# Designing a nanobody against YgiN

The target is the bacterial quinol monooxygenase YgiN.

Target sequence: MKFIKSAFTILALIFLTYSCGVQNKMKTTTPRDEMLIRISEIKIEEQYLEEYIKILKYEAEASVRLEPGVISIYPMFQKENPTEIRILEIYADNEAYKAHLETPHFKEYKSSTLNMVESLKLIDMEAIDGETMSKIFKKLE

Starting nanobody, numbered sequentially along the chain: DVQLVESGGGLVQPGGSLRLSCAASESSFKKYRVAWYRQGPGEQRELVAVIYSEGTPEYADSVKGRFTISRDNAKNMVYLLMSNLRPEDTAVYYCNRNSNAPWGQGTQVTVSS

A model of the two together, with the target as the first chain:
């Protein structure tokens, strides 16, 4: 149902123009309001876990370094079940996400790990408190 | 070792459609991802599509928008629906868990005018 979200935005703009011939199309969109936030749930075949983590580590590092629109690729695994990988992905906007998919480092990751991934689930997320998110990562500086 | 058997290949005209089937012999099949590969004359085997155990599909760029992979875990079947076929899609098609598992006989798809 992703197209319905776009229709809602358009309706809001139309309402504003009918209200008063208003001067305020000035609502500045903050980067947080446009972010795409996703949890990737990935299960890795045990025999490939060490190799997969090395490849994922390289891909995450390259993505954050080379792509200004990749705010987070933060890979984690469950301590009790290390083959259960979770990745917190945050993109500045939908265009940043689309650009990420076309990068050589992402394509290399996908081709190199295809035989290793037992399952993959991509879960779209919404921030509960977008204002606090930037403060969380600054504490690591 | 899951044994997978390919079927459904044939001769088809450009722009046509064909559905390939991948049958598994054991009930643990539903735990596995399954991928379709193809090998054209004189070419290396290449991945075409993947379906994960939870049903999420992924496709090679060359077939995106034309091919659809699906699975029926109750029947231990995976399907590859190929639409808008091109001569370049001519190949022997194989299904497998991954490239390290034993290969089956494959099924020939020929796209010819």

All structures here, and every gain, loss or tie in binding, come from computation rather than measurement.

## CDR3 and position 53 of CDR2

Q: The binder's Ser99, in CDR3, only grazes the target's Asn115. What is the predicted binding outcome of S99L?

A: Predicted binding is impaired. The variant cannot be placed reliably on the target, so its new contacts are unknown. Leucine may be too bulky here.

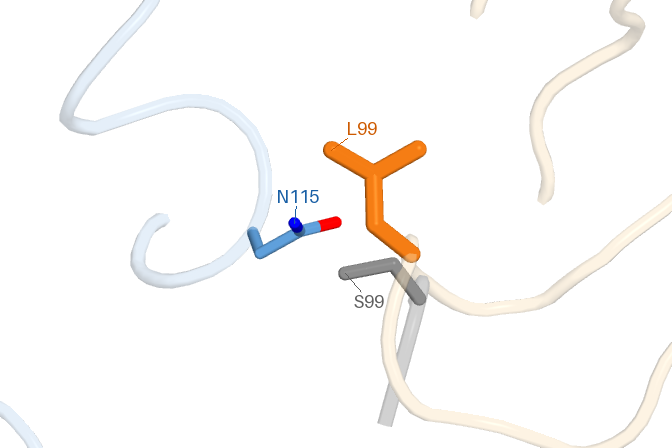
S99L near the target's Asn115, with the old side chain in gray, the new one in orange and target residues in blue. Only one of the repeated predictions is pictured each time, with dashes for its possible hydrogen bonds; only those that persist from model to model count as bonds in the text.

Q: The binder's Ser53, in CDR2, has no consistent contact with the target. Does predicted binding go down after S53K?

A: No, it stays about level. Lys53 also finds no lasting partner, which probably explains the tie, although the binder's Glu58 adds close contact with the target's Lys110. The starting design remains the running best.

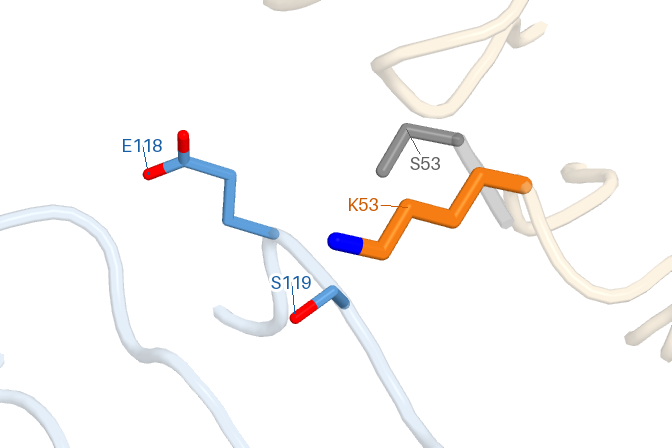
S53K with the target's Glu118 and Ser119.

Q: If we introduce S99R, putting a long cation where serine brushes the target's Asn115, should we expect improvement?

A: No, expect a decline. The model finds no dependable binding arrangement. Leucine and arginine differ in chemistry but both outsize serine, suggesting limited room or a loop shape that depends on serine.

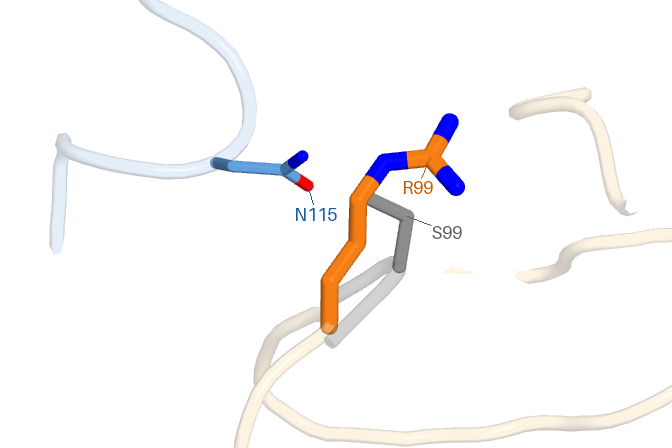
S99R with the target's Asn115.

Q: The binder's Asn100, also in CDR3, hydrogen-bonds to the target's Tyr48. How does N100R fare?

A: Predicted binding is impaired, and the variant's placement is uncertain. Arginine can donate hydrogen bonds, but its much longer reach may not suit the spacing that asparagine spans.

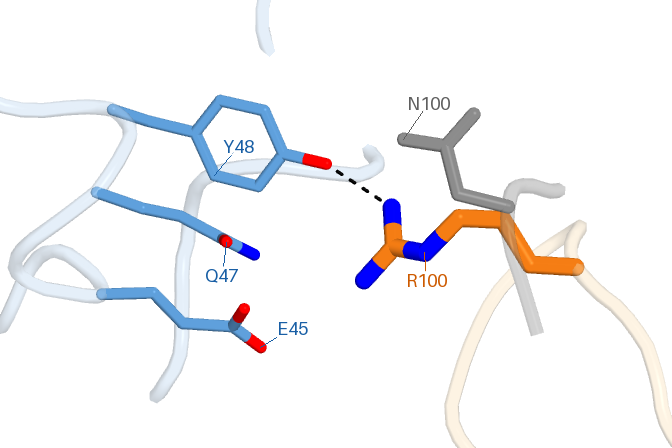
N100R with the target's Glu45, Gln47 and Tyr48.

Q: Does predicted binding fall after S53D, which puts an acid in place of the binder's unengaged Ser53?

A: Yes, it falls, and no reliable complex emerges. Since serine and lysine are both tolerated, negative charge is a plausible cause, perhaps through repulsion from the target's nearby Glu118.

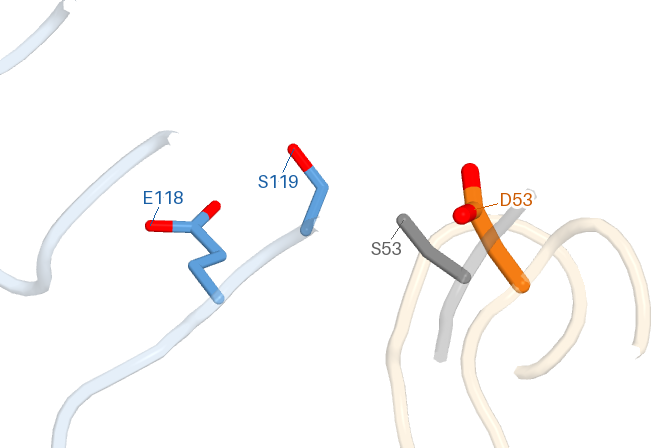
S53D with the target's Glu118 and Ser119.

## CDR2 and the target's helix

Q: The binder's Glu58 forms a salt bridge with the target's Lys110. Should we expect E58G to improve binding?

A: Yes, improvement is expected, and E58G becomes the running best. The salt bridge disappears, and Gly58 makes only faint contact with Leu114 in the target's helix.

Contacts also shift elsewhere. The binder's Arg33, which began against the target's Leu114 and Asn115, now engages Glu45, Val117 and Glu118. Removing the glutamate may let the nanobody settle into a better position, outweighing the lost ion pair.

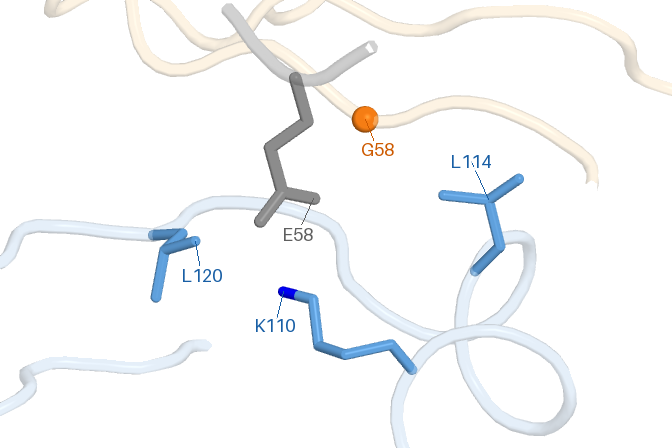
E58G with the target's Lys110, Leu114 and Leu120.

## Positions 33 and 52 against the target's loops and strand

Q: The binder's Arg33, in CDR1, forms a salt bridge with the target's Glu45, hydrogen-bonds to the Val117 backbone and rests against Glu118. The binder's Tyr52, in CDR2, lies along target residues Val117 to Leu120, while its Asn98, in CDR3, skims Glu45. What is the predicted outcome of R33K/Y52W/N98Y?

A: Predicted binding is greatly impaired, with no trustworthy placement. Lysine keeps the positive charge, while the larger side chains at 52 and 98 could crowd the interface. No single mutation can be blamed from this variant.

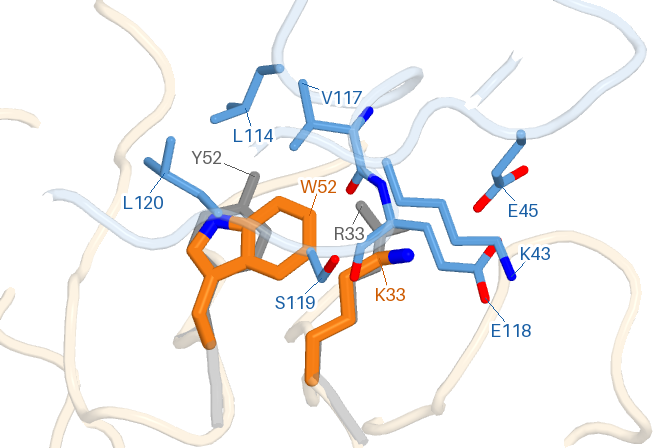
Y52W and R33K laid onto the earlier design's pose, with the target's Glu45, Leu114 and Val117 to Leu120.

Q: R33T/Y52W/N98G changes the same contact residues, this time with small side chains at 33 and 98. Does predicted binding go down?

A: Yes, sharply, and again the model cannot settle on a complex. Threonine cannot form the salt bridge with the target's Glu45. Tryptophan at 52 is common to both variants, which makes it a suspect without isolating it.

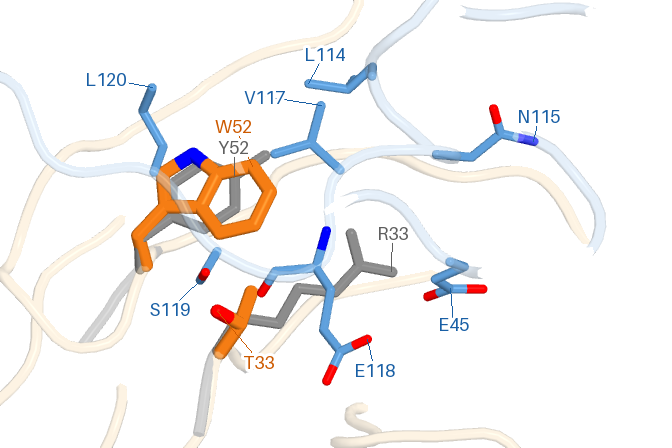
Y52W and R33T laid onto the earlier design's pose, with the target's Glu45, Leu114 and Val117 to Leu120.

Q: In the running best, the binder's Tyr59 lightly contacts the target's Leu114, and its Asn100 now just brushes Glu45 and Gln47. If we replace both along with the salt-bridging Arg33, in R33Y/Y59M/N100S, should we expect improvement?

A: No, expect a large decline. The binding arrangement becomes uncertain. Losing the cation opposite the target's Glu45 is a likely contributor, though the other mutations may matter too.

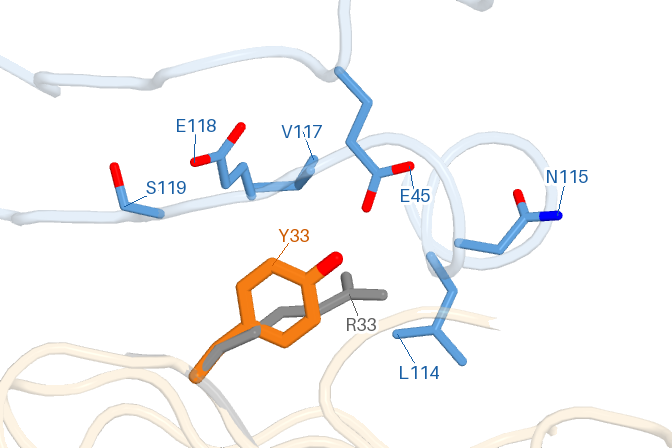
R33Y laid onto the earlier design's pose, with the target's Glu45, Val117 and Glu118.

Q: Y52F removes only the hydroxyl from the binder's ring that covers the target's Val117 to Leu120. How does it fare?

A: Predicted binding is impaired, and the variant has no dependable placement. The hydroxyl seems useful, perhaps because it suits the polar backbone along this stretch. Tyr52 shows no steady hydrogen bond in the running best, however, so the contacts do not fully explain the loss.

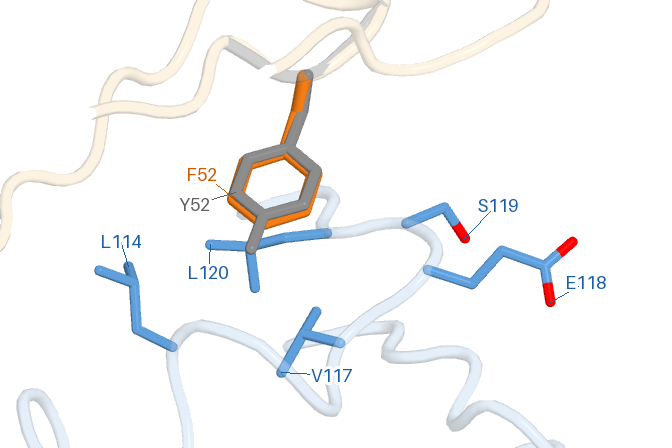
Y52F laid onto the earlier design's pose, with the target's Leu114 and Val117 to Leu120.

Q: Does predicted binding drop after Y52L, which sets a branched aliphatic side chain against that same stretch?

A: Yes, it drops steeply, with no reliable complex. The loss exceeds that with phenylalanine, suggesting that the flat ring matters as well as the hydroxyl. Hydrophobicity alone appears insufficient.

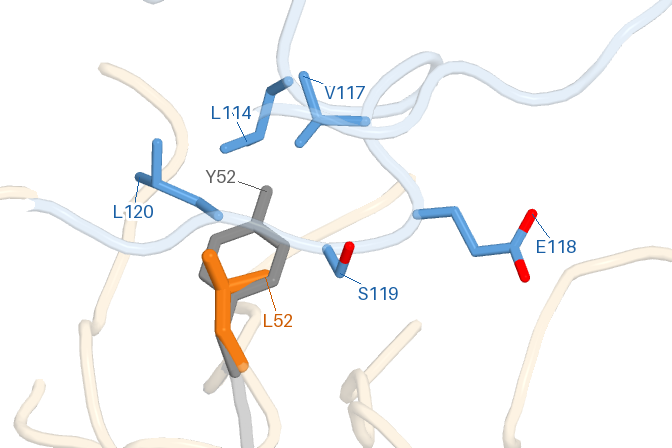
Y52L laid onto the earlier design's pose, with the target's Leu114 and Val117 to Leu120.

## CDR2 along the strand, and CDR1 beside it

Q: The binder's Thr56, in CDR2, makes marginal contact with the target's Leu120. If we introduce T56I, should we expect improvement?

A: Yes, improvement is expected, and T56I joins E58G in the running best. Ile56 nestles against Leu120 and Leu122, which lie on the same face of the target's strand. Isoleucine keeps threonine's branched shape but offers more nonpolar surface, which probably suits these leucines.

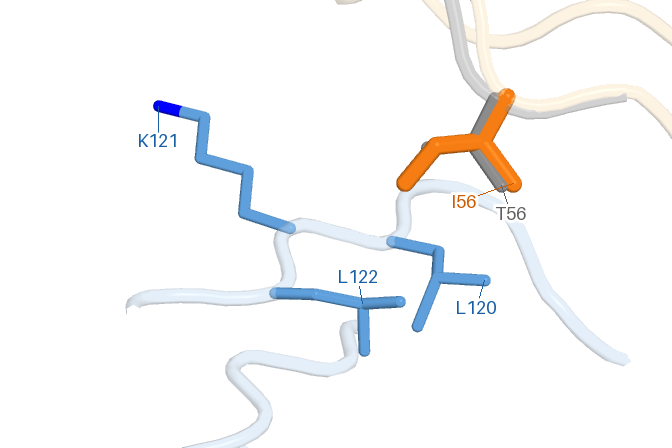
T56I with the target's Leu120, Lys121 and Leu122.

Q: The binder's Tyr52 now hydrogen-bonds to the target's Val117 backbone as well as covering Val117 to Leu120. The binder's Glu54 leans on the target's Lys121, and its Tyr59 grazes Leu114. What is the predicted outcome of Y52F/E54T/Y59L?

A: Predicted binding is greatly impaired, and the model cannot place the variant with confidence. Phenylalanine cannot make the hydroxyl's hydrogen bond, and Y52F was already unfavorable alone. The effects of E54T and Y59L cannot be separated from it.

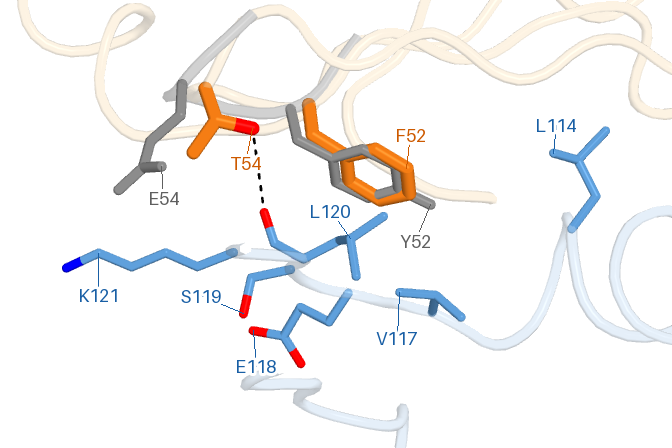
Y52F and E54T with the target's Leu114 and Val117 to Lys121.

Q: The binder's Lys30, in CDR1, has no stable target contact. Its Arg33 still engages the target's Glu45, Val117 and Glu118, and its Glu54 rests against Lys121. Does predicted binding go down after K30S/R33K/E54S?

A: No, it goes up, and all three mutations are carried into the running best. Ser30 remains unengaged. Lys33 preserves arginine's salt bridge, backbone hydrogen bond and contact with Glu118. Ser54 hydrogen-bonds to the backbone of the target's Leu120, while the binder's Tyr52 loses its hydrogen bond to Val117.

The new bond to the strand is a plausible source of the gain, but no mutation is isolated. Lysine's fit here also suggests that the trouble with R33K/Y52W/N98Y lay at 52 or 98.

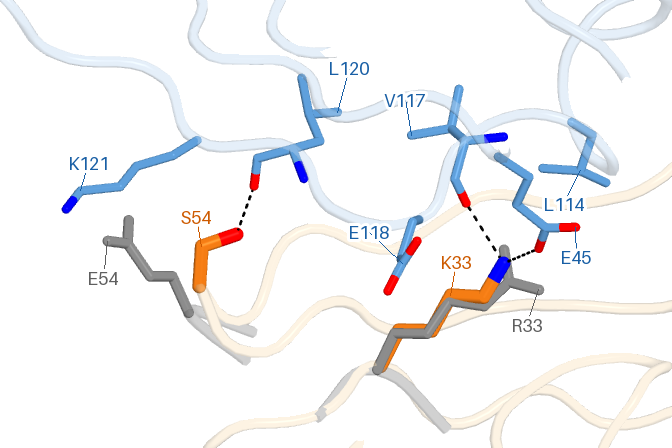
R33K and E54S with the target's Glu45, Val117, Glu118, Leu120 and Lys121.

Q: The binder's Ser54 hydrogen-bonds to the target's Leu120 backbone. Should we expect S54N, a somewhat larger polar residue, to improve binding?

A: No, expect a large decline. Asn54 still makes that hydrogen bond, so the contacts do not explain the result. The amide may need an awkward geometry to reach the same partner.

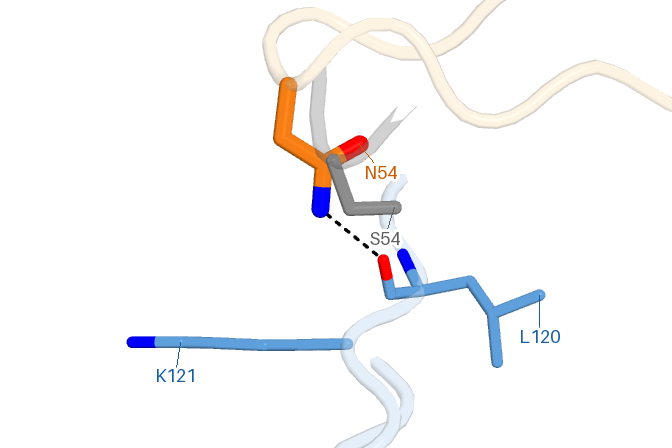
S54N with the target's Leu120 and Lys121.

Q: The binder's Lys33 pairs with the target's Glu45, bonds to the Val117 backbone and lies against Glu118. What is the predicted outcome of K33F?

A: Predicted binding is greatly impaired, with no convincing placement. Phenylalanine offers neither a charge nor a side-chain hydrogen-bond donor. This single mutation supports the inference that the acidic patch needs a cation, consistent with the losses in the variants carrying threonine or tyrosine here.

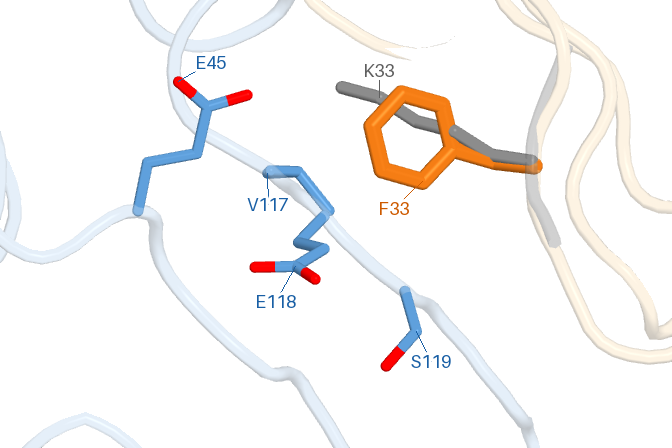
K33F laid onto the earlier design's pose, with the target's Glu45 and Val117 to Ser119.

Q: Does predicted binding fall after S54L, which replaces the binder's hydrogen-bond partner for the target's Leu120 backbone with a nonpolar residue?

A: Yes, it falls steeply, and the complex cannot be modelled reliably. Leucine's side chain cannot make the bond. Since asparagine keeps the bond and also fares poorly, shape probably matters alongside polarity.

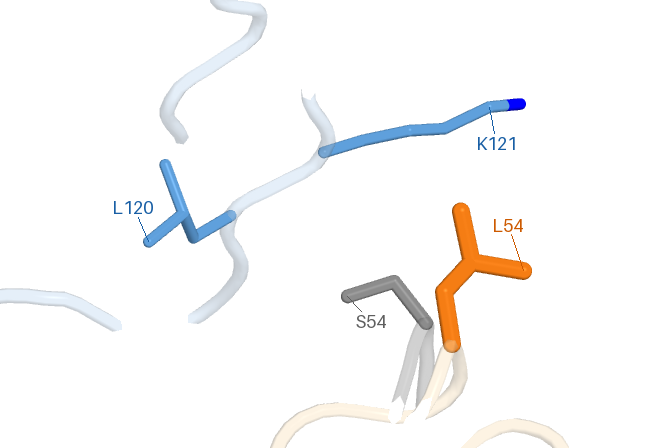
S54L laid onto the earlier design's pose, with the target's Leu120 and Lys121.

## The whole interface

The best design overall carries K30S/R33K/E54S/T56I/E58G. It is predicted to bind far better than the starting nanobody, with moderate confidence in the modelled interface.

Final sequence: DVQLVESGGGLVQPGGSLRLSCAASESSFSKYKVAWYRQGPGEQRELVAVIYSSGIPGYADSVKGRFTISRDNAKNMVYLLMSNLRPEDTAVYYCNRNSNAPWGQGTQVTVSS

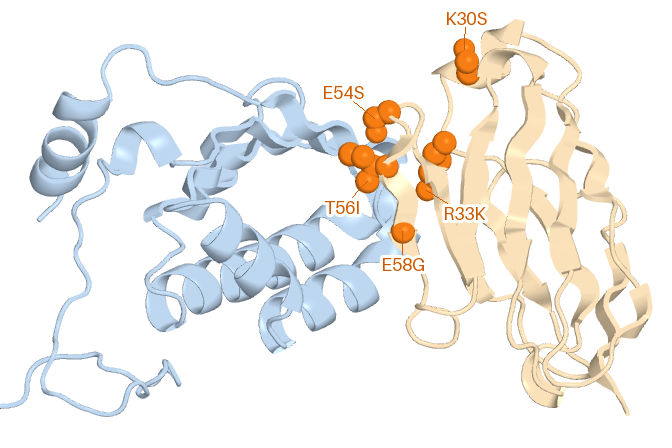
The final complex, with the target in pale blue, the binder in pale orange and the side chains that differ from the start as orange spheres.

The predictions favor a binder that follows the target's strand from Glu118 to Leu122 and reaches the neighboring loops. Binder position 33 needs a flexible cation, lysine or arginine, to pair with the target's Glu45 and bond to the Val117 backbone. Position 52 favors tyrosine lying along Val117 to Leu120. Serine suits position 54, where it bonds to the Leu120 backbone, and a branched hydrophobe, isoleucine, suits position 56 against Leu120, Lys121 and Leu122.

At the target's helix, the binder's framework Leu47, which was never varied, rests against Leu114 and Asn115. Nearby, the predictions prefer glycine at binder position 58 to a salt-bridging glutamate.

They disfavor an uncharged residue at 33, phenylalanine or leucine at 52, aspartate at 53, and asparagine or leucine at 54. In CDR3, the larger side chains tried at 99 and 100 in the starting design are also best avoided.